Fitting a minibinder to a Myrtoideae TIR domain

How can a small helical protein cover a surface that is oily in the middle and charged at the edges? That was the problem posed by this site on a TIR domain-containing protein from Myrtoideae, where aliphatic and aromatic side chains lie among aspartates, arginines and exposed backbone. All structures and binding effects here were computed, and none was measured in an experiment.

The target sequence: MSSSSSSSSSSSEEKWPFDVFINFRGEDVRSGFVADLHRCLSRGGINAYIDSEDLRRGDEISPALMKAIEESRIAVLVFSEDYASSRWCLDELVKVMECRRLKGQRVLPVFYKVEPGEIRGLRRRYGDTLARHEENLGQDPERVDKWRQALIGAANLSGWHYIDAQSQ

The starting binder, 83 residues long: MKSKFSQKFEEAYKKMKNGEKLTEKEQLVFAEVIAIIFKEIIEELDDDVDFEEVPELLMSNPKAFYKKYGPKIEEAAKKKEKQ

Co-folded model of the target and the binder:
Amino acid sequence: MSSSSSSSSSSSEEKWPFDVFINFRGEDVRSGFVADLHRCLSRGGINAYIDSEDLRRGDEISPALMKAIEESRIAVLVFSEDYASSRWCLDELVKVMECRRLKGQRVLPVFYKVEPGEIRGLRRRYGDTLARHEENLGQDPERVDKWRQALIGAANLSGWHYIDAQSQ
Amino acid sequence: MKSKFSQKFEEAYKKMKNGEKLTEKEQLVFAEVIAIIFKEIIEELDDDVDFEEVPELLMSNPKAFYKKYGPKIEEAAKKKEKQ
């Protein structure tokens, strides 16, 4: 069945490197904003890497994911209600903010139904979730501190706001 | 003289700024504007585009935002209709 010949080879040509890296928690936003953004970018000829909730073993970012983050010109950080519950999202965030600091990578936060002040102040769900990670990991407090600093740093950037019914 | 797309974006922005709930179509307009701006940044290869200015300018001075980026948004919208 050569029906699988449907252009998979053409997509592999130089979809690499990616122009845009999108960091998000899929359960919160995959079918809405992120799908819309990816579709709009694709129609514009812009190659975007969408980090799906890929259940990885271990704590390390894969070489392919690392390359996508490092080589993208723009990183979009979609902060949603339960974003901080994903240690993978947080590890990627740390890498994105490192690339911004070291190489001037452009970073656009999207505050999706989450006020930046909640993130910046580590209040409510974001604060509670980080405290739970710190307790549950029983690990290197440096890792949690990196997550904390990256969240605060990203929340201080100018970004797009999708606030339901509250003004800022 | 603004396109219908630019008018839709400005209307959705005013609703968001006022704390009003946006429809899914209105939220899509923001994704389209983001994509247009990203395309211009990537294709321009020009230092003049201040990436961090885009959301800050939109939030603080939408009239200036439309003056600076409106032509690019209008041009991109027309290219979608070249069919």

The binder laid its second helix across the target's L37, C40 and L41, while its third helix reached W160. Each variant was built on the best design so far, the working design, and compared with it.

We begin with A31H, for which predicted binding was much weaker. The alanine, in helix 2, had rested against the target's D36 and L37. With histidine there was no reliable model of the complex, suggesting that a bulky, polar ring did not fit.

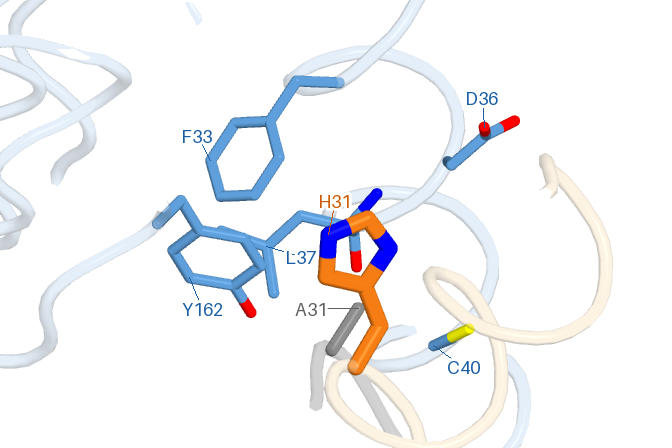
A31H near the target's F33, D36 and L37, with the old side chain gray, the new one orange and target residues blue. Here and below, any dashes link polar atoms that lie close in one sampled model; the description keeps to bonds found in a majority of the models.

A31V left predicted affinity about the same. Valine kept alanine's partners and also reached the target's F33, but the binder's F30 lost touch with Y162, and its I34 with L37. Gain and loss may have cancelled, and alanine stayed.

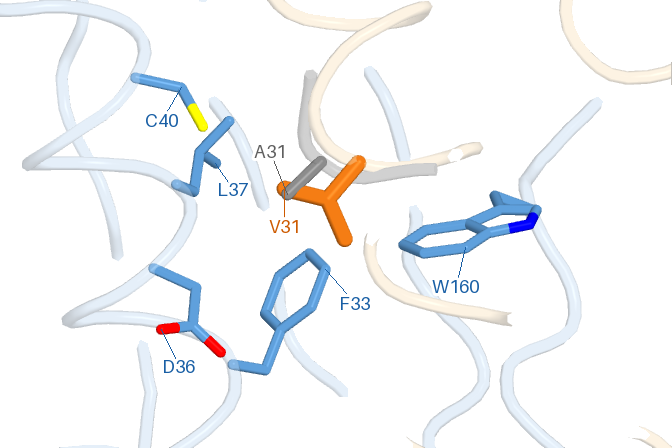
A31V beside the target's F33, D36 and L37.

The variant combining I34M, F51N and E56T was strongly disfavored by the calculation and gave no trustworthy complex. The binder's I34 had lain against F33, L37 and W160, its loop residue F51 had covered I74 and R106 through L108, and its E56 had only grazed S158. Putting a small amide on that greasy patch was a plausible cause, though no swap was isolated.

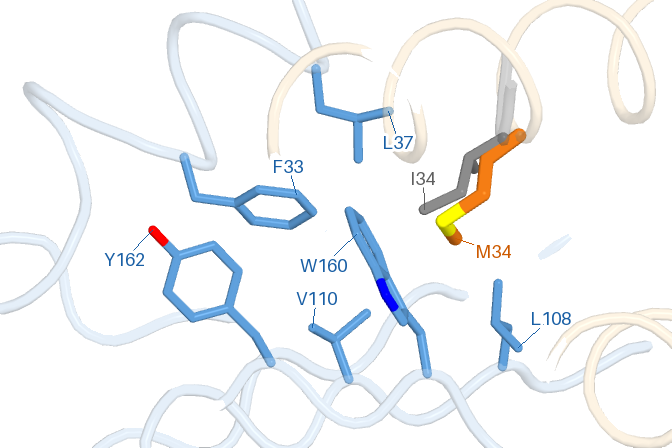
I34M among the target's F33, L37 and W160.

K39R, P55E and L58I together were predicted to bind far worse, again without a dependable arrangement of the chains. The lysine had hydrogen-bonded to the backbone of the target's G44. In helix 3, the proline had sat on S158 and G159, and the leucine on W160. Added charge or altered shape could have upset any of these fits.

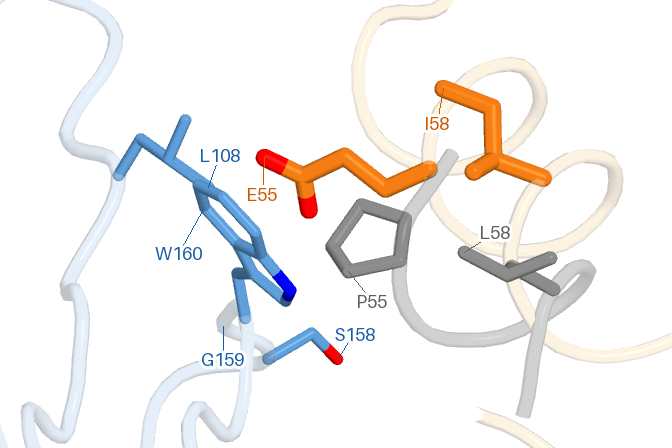
P55E and L58I near the target's S158, G159 and W160.

With E20Q, F30Y and E56W, predicted binding was essentially unchanged. Tyrosine lay against the target's W160 and Y162 just as phenylalanine had, the glutamine merely brushed I163, and the tryptophan made as little of S158 as glutamate had. With so little added to the interface, the starting sequence remained the working design.

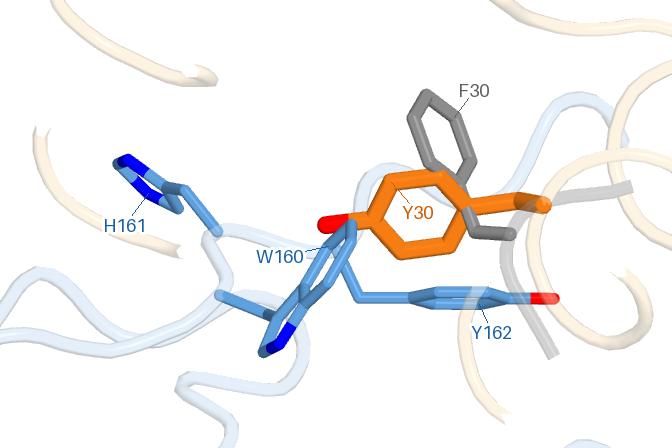
F30Y beside the target's W160 and Y162.

Next came F38M, I42V and F51Y, and predicted affinity was higher. Methionine occupied the same target pocket of V20, L41, I74, V76 and L108. Valine preserved the contacts with D19, I46 and I74 and the backbone hydrogen bond to R73, while tyrosine retained only R106. Elsewhere, the binder's E52 gained a backbone hydrogen bond to S158 and its F65 met W160. The binder may have settled differently, but no single swap could be credited. All three were carried forward.

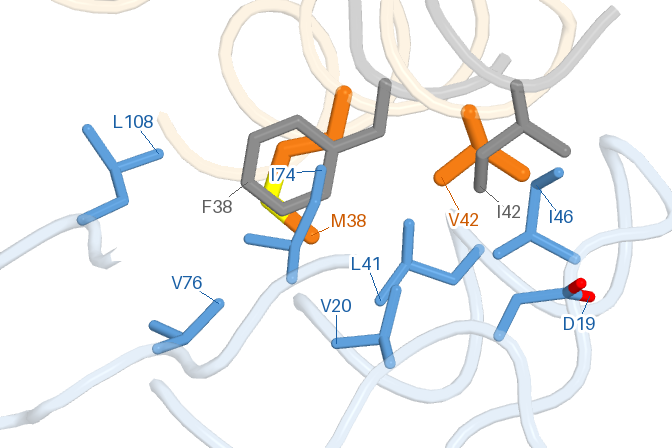
F38M and I42V with the target's V20, L41, I46 and I74.

Q27A with V54F was expected to reduce affinity sharply. Alanine still touched the target's Y162, and phenylalanine added L108 to valine's contact with W160, although the binder's M16 came away from Y162. Losing the glutamine's amide or crowding helix 3 might have mattered, but the contacts did not explain so large a drop.

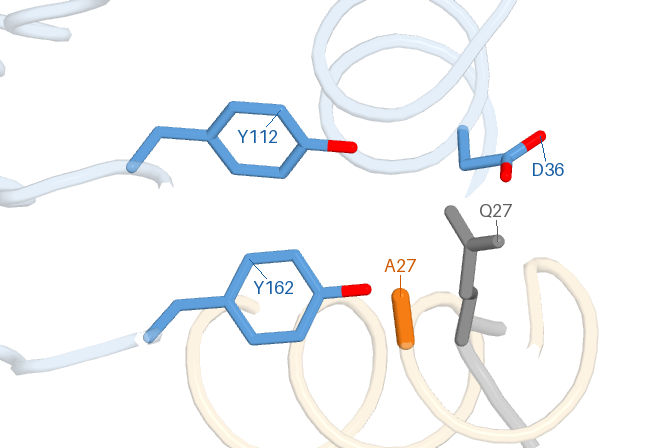
Q27A near the target's Y112 and Y162.

A31V returned alongside M38L, and the pair was favored by the calculation. Valine spanned the target's F33, D36 and L37, where alanine in the working design had reached F33 and D36. Leucine held L41, I74 and V76 but gave up V20 and L108, and the binder's Y51 regained I74. Valine had been neutral alone, which might point to leucine, but that was on a different background. Both swaps joined the working design.

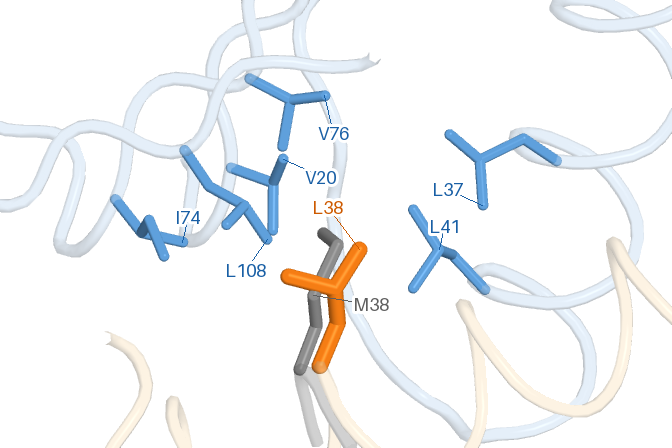
M38L in the pocket lined by the target's L41, I74 and V76.

For K39M with E44R, predicted binding was much weaker. Methionine lay along the target's G44 and I46 as lysine had, and binder position 44 had no lasting contact before or after. The binder's M16 and L22 both lost Y162. Methionine cannot offer lysine's hydrogen bond, but that bond was already absent in the working design, so the cause remained unclear.

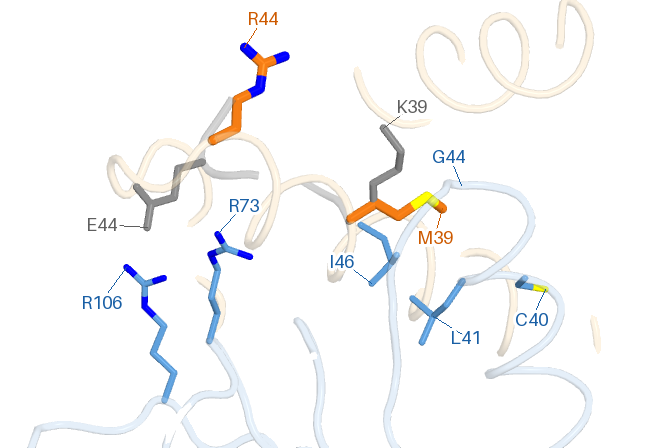
K39M and E44R, with the target's G44, I46 and R73.

Predicted affinity was lower with M16F, E32Q and L58F. In helix 1, methionine had nestled against the target's H161 and Y162, whereas phenylalanine only skimmed H161 and I163. Glutamine loosened the contact with C40, and F58 stayed on W160. Poorer packing at binder positions 16 and 32 was a reasonable, unproven explanation.

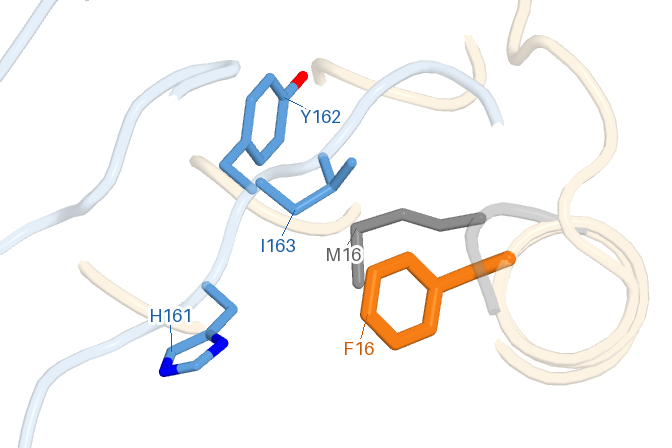
M16F near the target's H161, Y162 and I163.

Y51M on its own was predicted to bind far worse. Yet methionine kept tyrosine's contacts with the target's I74, R106 and V107 and added L108. Touching more was evidently not enough. A flat, rigid ring may brace this binder loop against the arginine and its neighbours better than a flexible chain can.

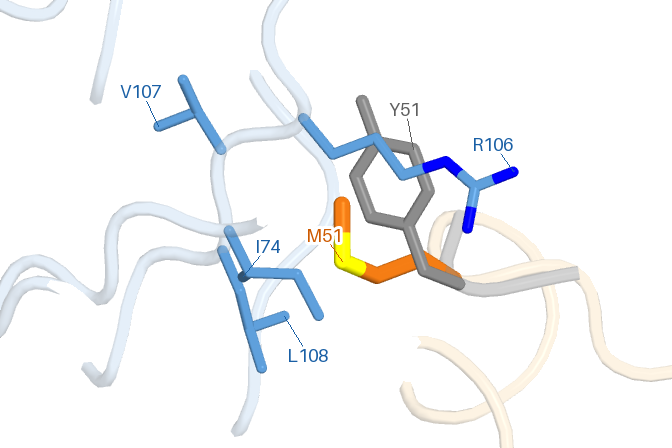
Y51M against the target's I74, R106, V107 and L108.

V31I made no real difference to predicted affinity. Isoleucine met the same target residues, F33, D36 and L37, so its extra carbon found no new partner. Valine was retained.

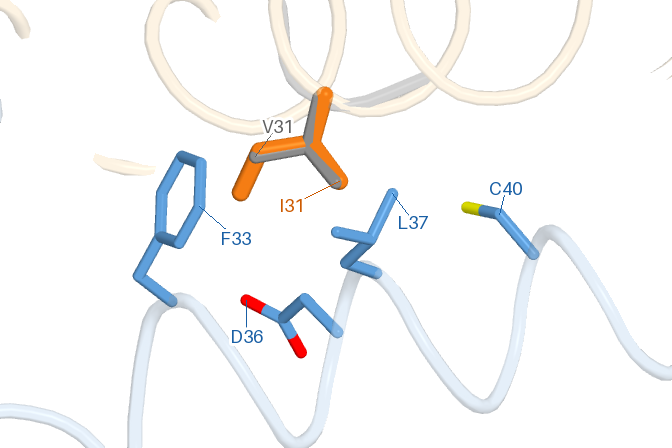
V31I beside the target's F33, D36 and L37.

The single swap M59E was expected to enhance affinity. Glutamate, in helix 3, lay against the target's H161 as methionine had, and a carboxylate may suit that polar ring better. The visible gains were farther away: the binder's M16 met D164, its L22 made a backbone hydrogen bond to D164, and its E20 paired backbone to backbone with A165, while its E56 left S158. This became the working design.

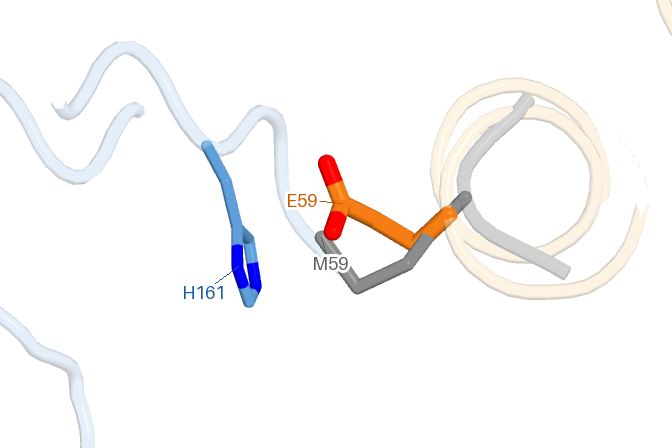
M59E next to the target's H161.

E52T made predicted binding much weaker. The glutamate, at the start of helix 3, had made a backbone hydrogen bond to the target's S158, which threonine hardly reached, and the binder's E59 also lost H161. A side chain branched so near the backbone may have shifted the helix.

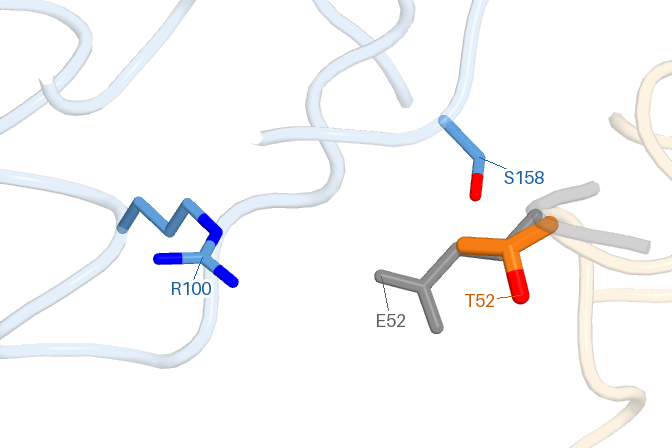
E52T near the target's R100 and S158.

E52D was also disfavored by the calculation, though less severely. Aspartate kept the bond to the target's S158, but the binder's E20 lost its pairing with A165. Charge and length might both count, since glutamate had formed a salt bridge with the target's R100 in the starting design, although that bridge was not seen in the working design.

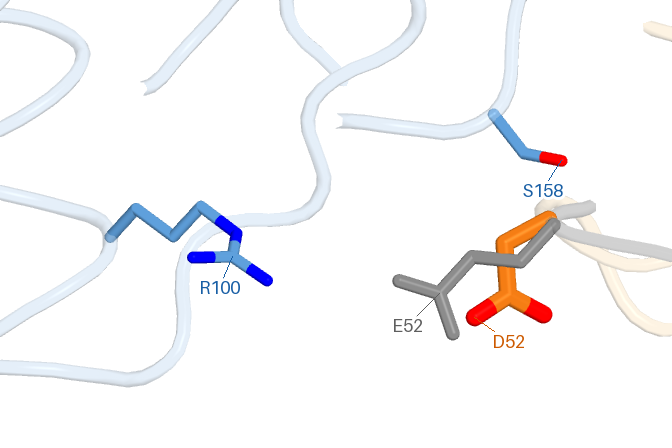
E52D near the target's R100 and S158.

With I34F and A35P, predicted affinity was far lower. Phenylalanine reached beyond the target's W160 to F33, L37, V76, L108 and V110, while proline kept C40 and traded L41 for L37. The binder's links to D164 and A165 disappeared. Proline lacks the backbone hydrogen that a helix needs and may have distorted helix 2, but an oversized ring could also have been responsible.

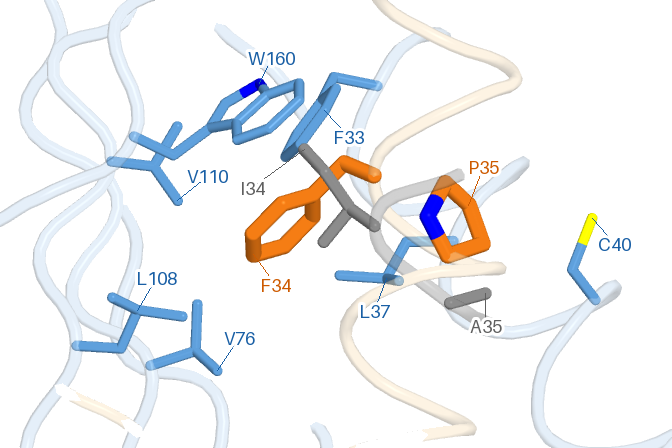
I34F and A35P among the target's L37, C40, L108 and W160.

The best design overall was therefore the M59E variant, which differed from the start by A31V, F38L, I42V, F51Y and M59E. Its modelled interface was confident, and its predicted binding was much stronger than that of the starting binder.

The final sequence: MKSKFSQKFEEAYKKMKNGEKLTEKEQLVFVEVIAIILKEIVEELDDDVDYEEVPELLESNPKAFYKKYGPKIEEAAKKKEKQ

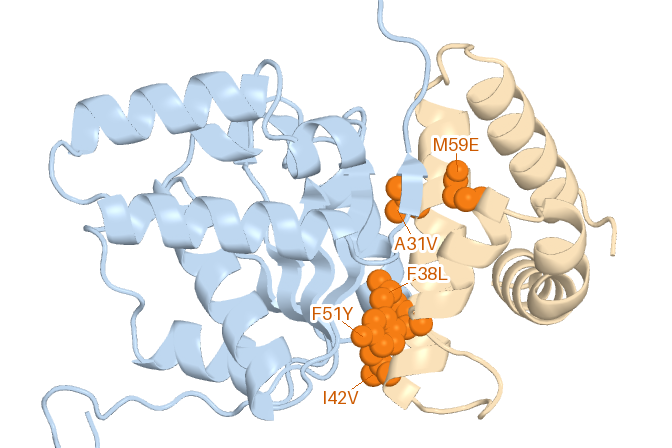
The final complex, with the target pale blue, the binder pale orange and the changed side chains as orange spheres.

So what did this target want? The predictions favored a binder with a moderately sized hydrophobic face on helix 2: alanine, valine or isoleucine at 31 against the target's F33, D36 and L37, leucine at 38 against L41, I74 and V76, and valine at 42 by I46. They favored an aromatic ring at 51 over R106, and glutamates at 52 and 59 beside S158 and H161. The binder's I34, V54, P55 and L58 gathered around the target's W160, its M16 and Q27 met Y162, its A35 sat on C40 and L41, and its K39 reached G44. These were best left alone, though they were changed only in combinations.

The calculations argued against histidine at binder position 31, methionine at 51, and threonine or aspartate at 52, and they cast suspicion on proline within helix 2. Throughout, touching more of the target was no guarantee of stronger predicted binding.